The target was phosphoribosylglycinamide formyltransferase 1 from Photorhabdus, an enzyme of purine biosynthesis. The site spanned several helices and neighboring loops, and the binder was a helical miniprotein of 67 residues.

Target sequence: MNSRIALLSSTGGSVVKTLLRNNPDINLDLIITDRKCPAENLSDEFSIPHVRIDEKSNIKFSDKLLEILISNDIDYVVVFFSRLLQGNILNNYNNKLINFHPALLPDFPGMNGFEKAIRNQKKFIGSTVHFIDEGMDTGKKIIELRYYLKNECKDKLRHIVFSQQVASLNEVLKNLKNNITLNILRPENENENENENENTNLDLLSKESLLIYKKLIQSS

Starting binder: QTDEEDFFEYQIDQLFDYLRQLRAALGGDDDLDADDDELEEFFESVDDATLQQQFSPEFLRRFRARL

In silico complex, binder last:
């Protein structure tokens, strides 16, 4: 039996859209939004059911989300969401809520970006996939992809992070759909890792996910 | 549709996320709920030097053309 996977989004869904267009063998089982947003258009484009939960309270939203996940037999949620999840959902979906963050954690929470990384003289940027726990961006890291800075302009850097996020989403969805336990894909030396390698741990991705990354990087 | 258009949409998502965080930092409340219309209005109030710390002038010009 294949895992049933939902998207939770408050934004445009561009990473998800790009993946689904570039890998037609992967699909999602439910799209969940908290507002009118472009991610809702994925429903019509890819024939995926959609539910909007219009709750301003984070705890009420989280309780309603849990109800919907259970009633639709959802096993995992991939998350591109701006609000804090709270309450029973964290226990019921422990290690099943997977967030995609366009930066390296925990170094730059909040208004983190390329300017803050450059100002702090970091040698690399990247993206993080992690489980959601009780905190904002504090859960166990699953995937951490790095890119060594070489004076790229902001558009190039953001395109690299975009490409990383699409590849990471493919890696997660491929494994979850095949009921494969997610392996930890991150550098061993987080505190002292000032590597000069352009793609420090991209070779740990599956061949399929790496090819998607390379296609996207070359199309810019 | 092209990968270039998908990336442009990604850049807009990143701009709105940045604007939510900036707006919340200045207002101090739960401004992470701001909708697109509120963020577009706020965007027009943010000086270019601040925006250009995170976003290229080329992207910002293209985004302004869409408003």
């Amino acid at each position: 039996m294949n895992s049933r996977i939902a998207l939770l989004s408050s934004t445009g869904g561009s990473v998800v859209k790009t993946l689904l267009r570039n890998n037609p063998d992967i699909n999602l089982d439910l799209i969940i939004t908290d507002r009118k947003c472009p991610a809702e258009n994925l429903s019509d484009e890819f024939s995926i059911p959609h539910v909007r939960i219009d709750e301003k309270s984070n705890i009420k939203f989280s309780d309603k989300l849990l109800e919907i996940l259970i009633s639709n037999d959802i096993d995992y949620v991939v998350v591109f969401f701006s609000r804090l999840l709270q309450g029973n959902i964290l226990n019921n979906y422990n290690n099943k809520l997977i967030n995609f963050h366009p930066a390296l954690l925990p170094d730059f929470p909040g208004m983190n970006g390329f300017e803050k990384a450059i100002r702090n003289q970091k040698k690399f940027i990247g993206s993080t996939v992690h489980f959601i726990d009780e905190g904002m961006d504090t859960g166990k890291k699953i995937i951490e992809l790095r890119y060594y800075l070489k004076n790229e302009c902001k558009d190039k850097l953001r395109h690299i992070v975009f490409s990383q996020q699409v590849a990471s989403l493919n890696e997660v969805l491929k494994n979850l759909k095949n009921n494969i336990t997610l392996n930890i894909l991150r550098p061993e030396n987080e505190n002292e890792n000032e590597n000069e390698n352009e793609n420090t741990n991209l070779d740990l991705l599956s061949k399929e996910s790496l090819l998607i990354y390379k296609k996207l990087i070359q199309s810019s | 549709q092209t990968d270039e258009e998908d990336f442009f949409e990604y850049q807009i998502d990143q701009l709105f996320d940045y604007l939510r965080q900036l707006r919340a930092a200045l207002g101090g409340d739960d401004d992470l709920d701001a909708d697109d219309d509120e963020l577009e209005e706020f965007f027009e109030s943010v000086d270019d030097a601040t925006l250009q710390q995170q976003f290229s002038p080329e992207f910002l010009r293209r985004f302004r053309a869409r408003l």

All structures were computed models of target and binder together, and all outcomes were predictions drawn from them, not measurements. Each variant was built on and compared with the template, meaning the best design up to that point.

Asp17Asn, in the binder's first helix, underperformed the template in silico by a wide margin. Asp17 had made no lasting contact with the target, yet replacing its carboxylate with a neutral amide left the model unable to place the binder reliably. The contacts did not explain the loss.

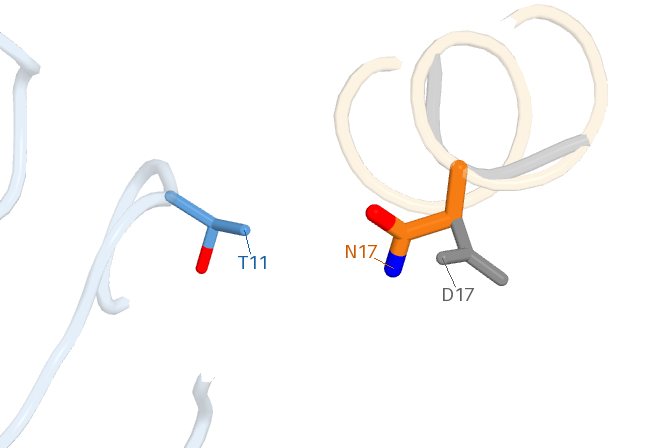
Asp17Asn overlaid on the template's pose near target Thr11, with the old side chain gray, the new one orange and target residues blue. In every panel, a dashed line is a polar contact in that particular model; only those that persist from model to model count as bonds in the text.

Phe7Lys with Phe55Tyr fell far short in silico. Phe7 had rested against target Arg158, His159 and Phe162, and Phe55 against Arg158. The variant had no dependable binding position. A lysine would trade an aromatic surface for a positive charge near Arg158, a plausible cost, though the tyrosine's added hydroxyl could also have contributed.

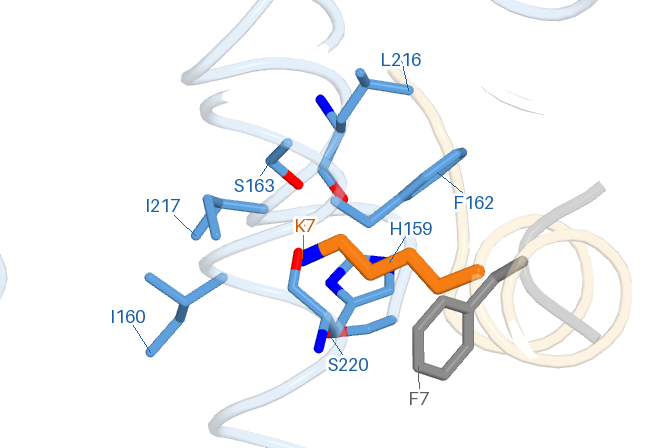
Phe7Lys overlaid on the template's pose, with target residues including His159, Phe162 and Leu216.

Gln1Glu and Tyr10Pro together underperformed heavily in silico. Gln1 had hydrogen-bonded to target Arg21, while Tyr10 lay against Val15, Arg158 and Phe162 and hydrogen-bonded to Gln165. The new complex could not be modeled with confidence. Proline was the likelier culprit, since it removes the ring and, lacking a backbone NH, tends to disrupt a helix.

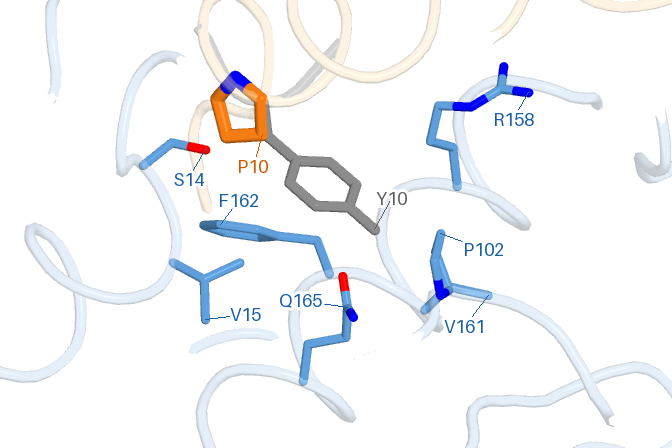
Tyr10Pro overlaid on the template's pose, among target Val15, Arg158, Phe162 and Gln165.

Asp31Gly outperformed the template in silico and took its place. Neither residue at this loop position held a steady contact, and binder Asp33 actually lost its salt bridge to target Arg35. The contacts therefore offered no explanation, although glycine may have eased the loop's turn or reduced repulsion within a run of aspartates.

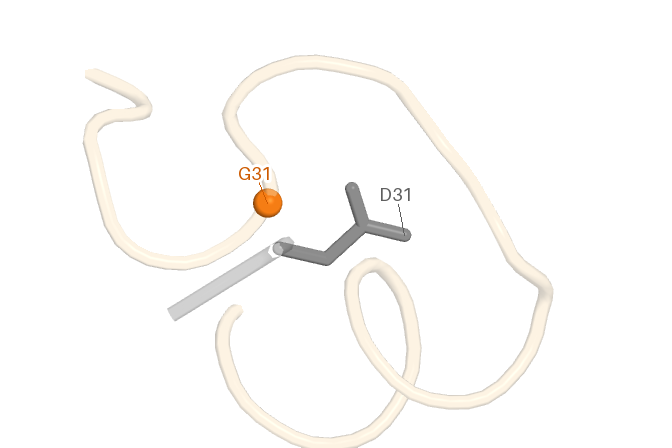
Asp31Gly, with no target residue near enough to be drawn.

Leu32His plus Asp33Phe underperformed badly in silico. The backbone of Leu32 had hydrogen-bonded to target Arg35, and Asp33 had only grazed Arg35, Lys56 and Arg83. With both loop residues replaced, the binder's placement became uncertain, leaving no new contacts from which to apportion blame.

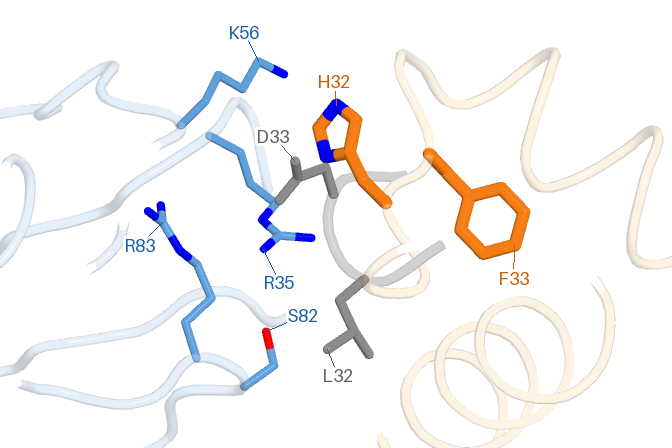
Leu32His and Asp33Phe overlaid on the template's pose, near target Arg35, Lys56 and Arg83.

Phe7Met, Glu9Gln and Leu22Ile, all in the first helix, produced a large drop in silico. The edits removed the ring lying against target Arg158, His159 and Phe162 and the charge that paired with Lys17; Leu22 had no persistent contact in this template. No trustworthy complex emerged. Such substitutions look conservative, but methionine lacks a flat face and glutamine cannot form a salt bridge.

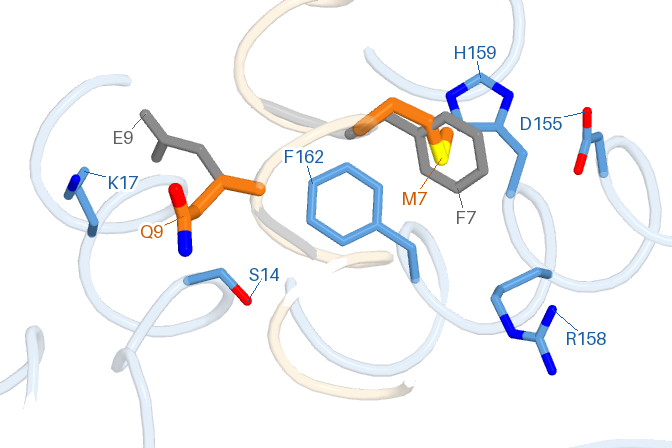
Phe7Met and Glu9Gln overlaid on the template's pose, with target Lys17, Arg158, His159 and Phe162.

With Gln11Glu, Gln53Leu and Phe55Leu, the binder greatly underperformed in silico. Gln11 had hydrogen-bonded to target Asp155, Gln53 had brushed Lys154, and Phe55 had leaned on Arg158. The model found no convincing arrangement for the variant. Glutamate beside Asp155 would replace a hydrogen-bond donor with a repelling charge, though the leucines might have mattered too.

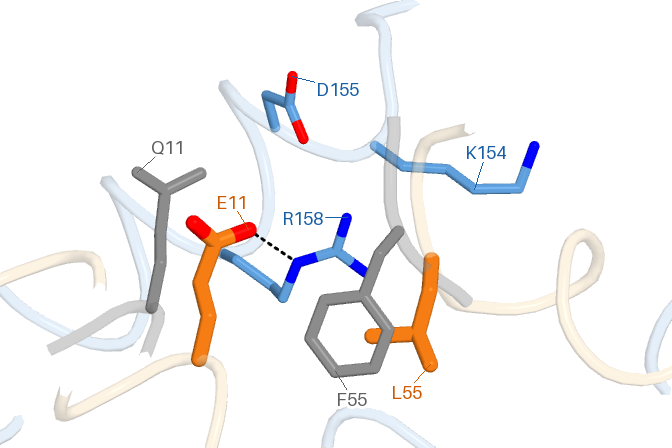
Gln11Glu and Phe55Leu near target Lys154, Asp155 and Arg158.

Asp33Phe on its own underperformed in silico. Where the aspartate had lightly touched target Arg35, Lys56 and Arg83, the ring only skimmed Arg35. Binder Leu32 also lost its backbone hydrogen bond to Arg35, and relief of a like-charge pairing between binder Glu58 and target Asp155 did not compensate. In this version of the loop, the ring apparently found little to rest on.

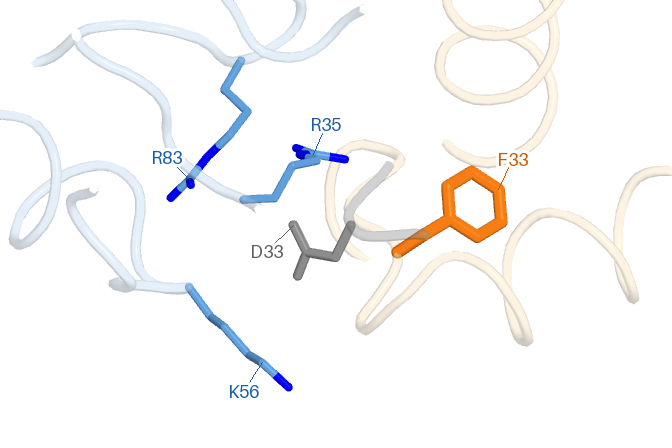
Asp33Phe beside target Arg35, Lys56 and Arg83.

Arg20Met, Leu32His and Gln53Arg jointly outperformed the template in silico, and all three were carried forward. Arg20 had hydrogen-bonded to the backbone of target Ser10 but sat close to the similarly charged Arg35; methionine nestled against both without that repulsion. His32 exchanged the backbone bond to Arg35 for a hydrogen bond to the Lys56 backbone and contact with Lys56 and Arg83. Arg53 lay against the oppositely charged Glu115. Elsewhere, binder Asp13 reached Thr11 and binder Gln54 hydrogen-bonded to Asn112. Each edit made chemical sense, but none could claim the gain alone.

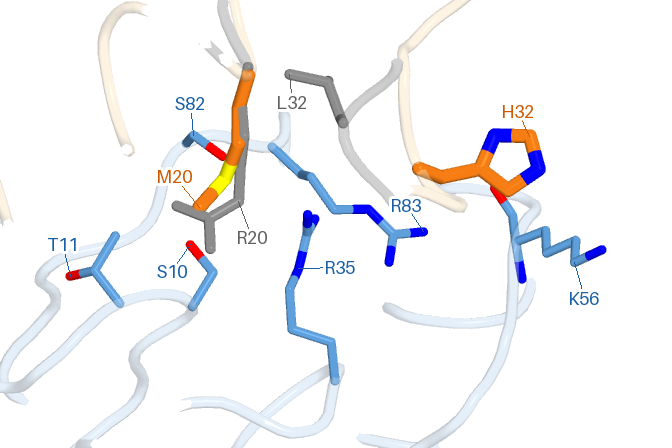
Leu32His and Arg20Met near target Ser10, Arg35, Lys56 and Arg83, with the old binder overlaid on the new pose.

Arg53His with Ser56Tyr underperformed sharply in silico. Arg53 had met target Glu115, and Ser56 had hydrogen-bonded to Asp155; afterward, the model could not settle on a binding position. Histidine is shorter than arginine and mostly neutral, while tyrosine holds its hydroxyl much farther out than serine, so either could have missed its partner.

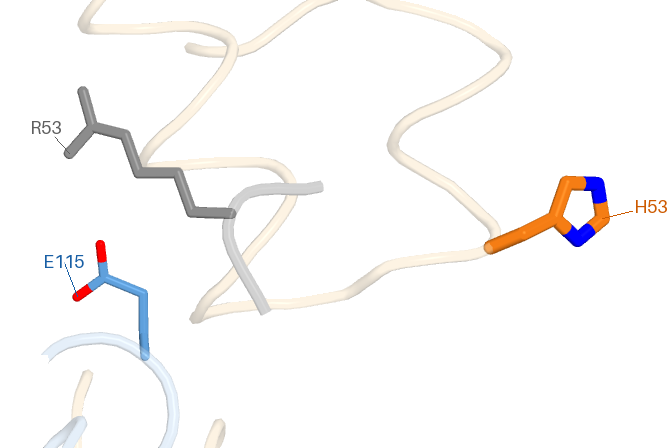
Arg53His overlaid on the template's pose beside target Glu115.

Asp6Tyr and His32Leu roughly matched the template in silico and were not kept. Tyr6 replaced the salt bridge to target Arg21 with a hydrogen bond and spread across Thr18, Arg21 and Phe162. Leu32 gave up Lys56 and Arg83 and regained its backbone bond to Arg35, while binder Met20 and Gln54 slipped off Ser10 and Glu115, respectively. The edits may have offset each other, or each may have mattered little.

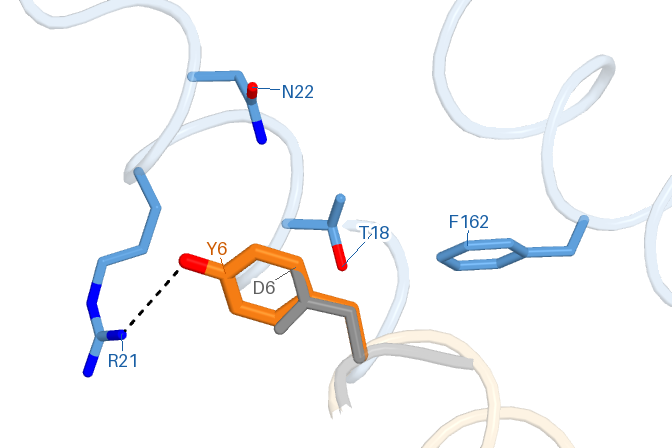
Asp6Tyr with target Thr18, Arg21, Asn22 and Phe162.

Asp6Thr combined with Asp13His came out far below the template in silico. Asp6 had paired with target Arg21. Asp13 had tucked against Thr11 and Gly12, hydrogen-bonding to the backbone of Gly12, Gly13 and Ser14 and to the Ser14 side chain. The variant's placement was unreliable. A carboxylate suits a loop lined with backbone NH groups, and a bulkier histidine probably could not imitate it, although the loss of Asp6 may have added to the cost.

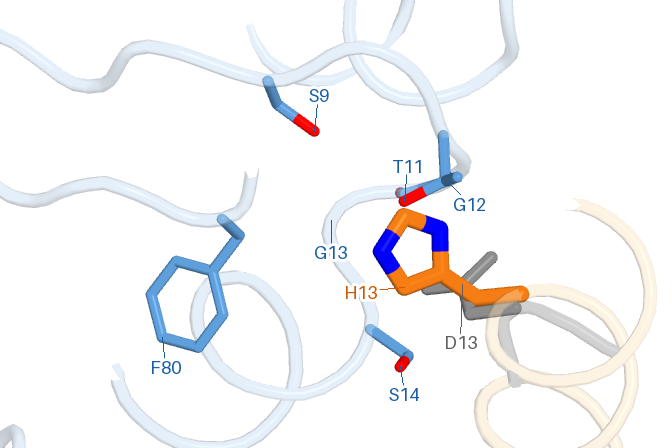
Asp13His overlaid on the template's pose at the target loop from Thr11 to Ser14.

Glu4Phe, Phe7His and Glu9Arg underperformed steeply in silico. Phe4 lost the glutamate's faint touch on target Ser219. His7 kept His159 but not Arg158 or Phe162, and Arg9 replaced the Lys17 salt bridge with a like-charge approach to Arg21. Binder Asp6, Met20 and Arg53 also lost their respective contacts with Arg21, Ser10 and Glu115. Poorer packing and reversed charge together seemed to unsettle much of the interface.

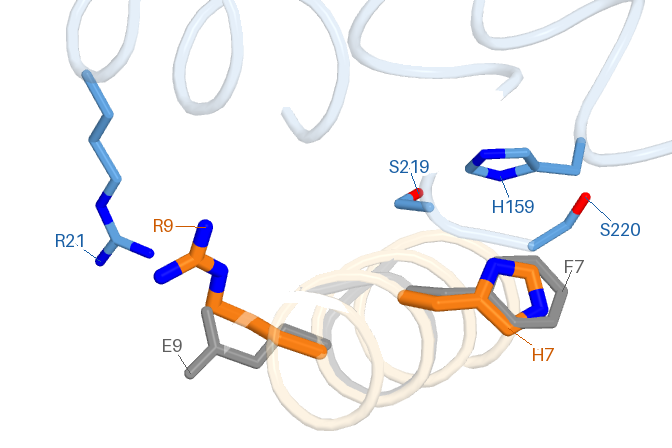
Phe7His and Glu9Arg with target Arg21, His159 and Ser219, the old binder overlaid on the new pose.

Asp3Pro with Asp33Phe outperformed in silico and became the template. Pro3 rested on target Ser219 as the aspartate had, near the start of the helix, where proline is usually tolerated. Position 33 moved off Lys56 and took up a backbone hydrogen bond to Arg35, while binder Ala34 lost one. Binder Met20 gained contact with Ser82, Asp30 hydrogen-bonded to the Asn58 backbone, and His32 to Asp54. Asp33Phe had hurt alone and had accompanied a large loss when paired with Leu32His, so either Pro3 supplied the gain or the ring's effect depended on intervening edits such as Met20.

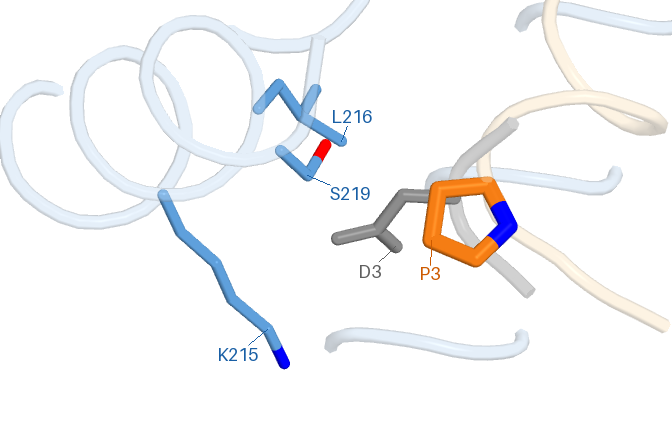
Asp3Pro near target Lys215, Leu216 and Ser219.

Phe55Tyr and Ser56Gln underperformed by a long way in silico. Tyr55 still lay against target Arg158, but Gln56 merely touched Asp155 where serine had hydrogen-bonded. Binder Tyr10 and Gln14 lost Arg158 and Met20 lost Ser82, against a new contact between His32 and target Asp34. The larger side chains may have shifted the binder around Arg158.

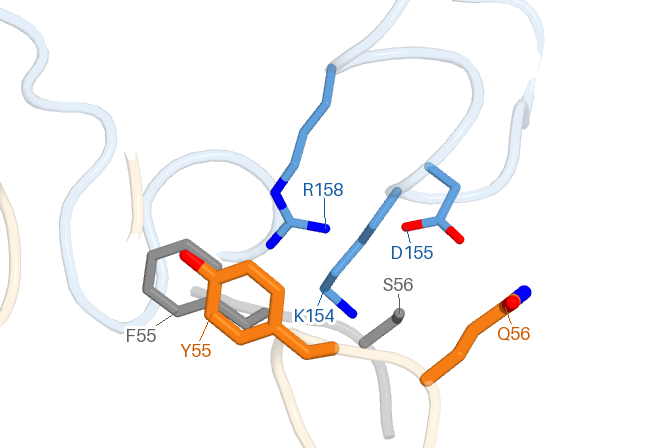
Ser56Gln and Phe55Tyr with target Lys154, Asp155 and Arg158.

Asp13Ser underperformed in silico. Serine kept the hydrogen bond to the backbone of target Gly12 but lost those to Gly13 and Ser14, along with the close fit against the loop, and binder Gln21 left Ser82. This isolated edit supported the inference that the loop preferred a carboxylate, whose oxygens can accept from several donors at once.

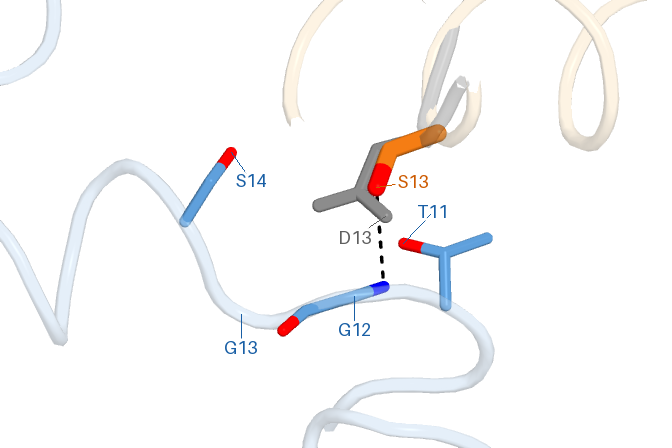
Asp13Ser beside target Thr11, Gly12, Gly13 and Ser14.

The best design carried Asp3Pro, Arg20Met, Asp31Gly, Leu32His, Asp33Phe and Gln53Arg. It far outperformed the starting binder in silico, with a confidently modeled interface.

Final binder: QTPEEDFFEYQIDQLFDYLMQLRAALGGDDGHFADDDELEEFFESVDDATLQRQFSPEFLRRFRARL

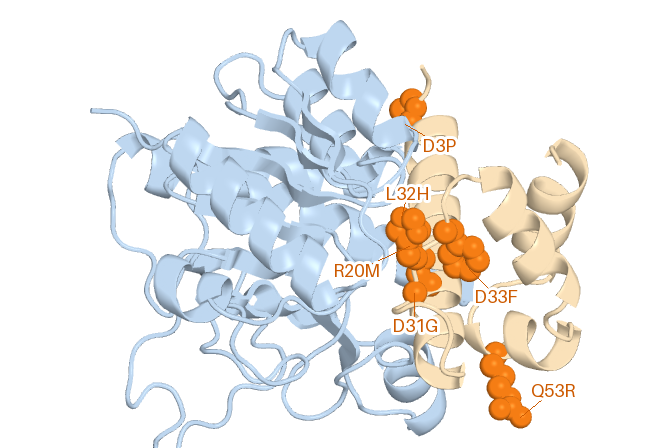
The final complex, with the target pale blue, the binder pale orange and side chains that differ from the start as orange spheres.

The predictions favored an interface anchored by the binder's first helix: aromatic Phe7 and Tyr10 against target Arg158 and Phe162, Asp13 at the Gly12–Ser14 loop, acidic Glu9 facing Lys17, and neutral Gln11 beside Asp155. Beyond that helix, they favored Phe55 against Arg158 and a small hydrogen-bonding Ser56 at Asp155. Of these positions, only 13 was tested alone.

The better designs also had uncharged Met20 near target Arg35, Arg53 toward Glu115 and glycine at binder position 31, while positions 6, 32 and 33 allowed alternatives depending on their context. The predictions disfavored like charges facing each other, proline in the middle of the first helix, larger residues at position 56, and replacing the anchoring rings or Asp13. They also disfavored swapping binder Asp17 for asparagine, even though it showed no steady contact with the target.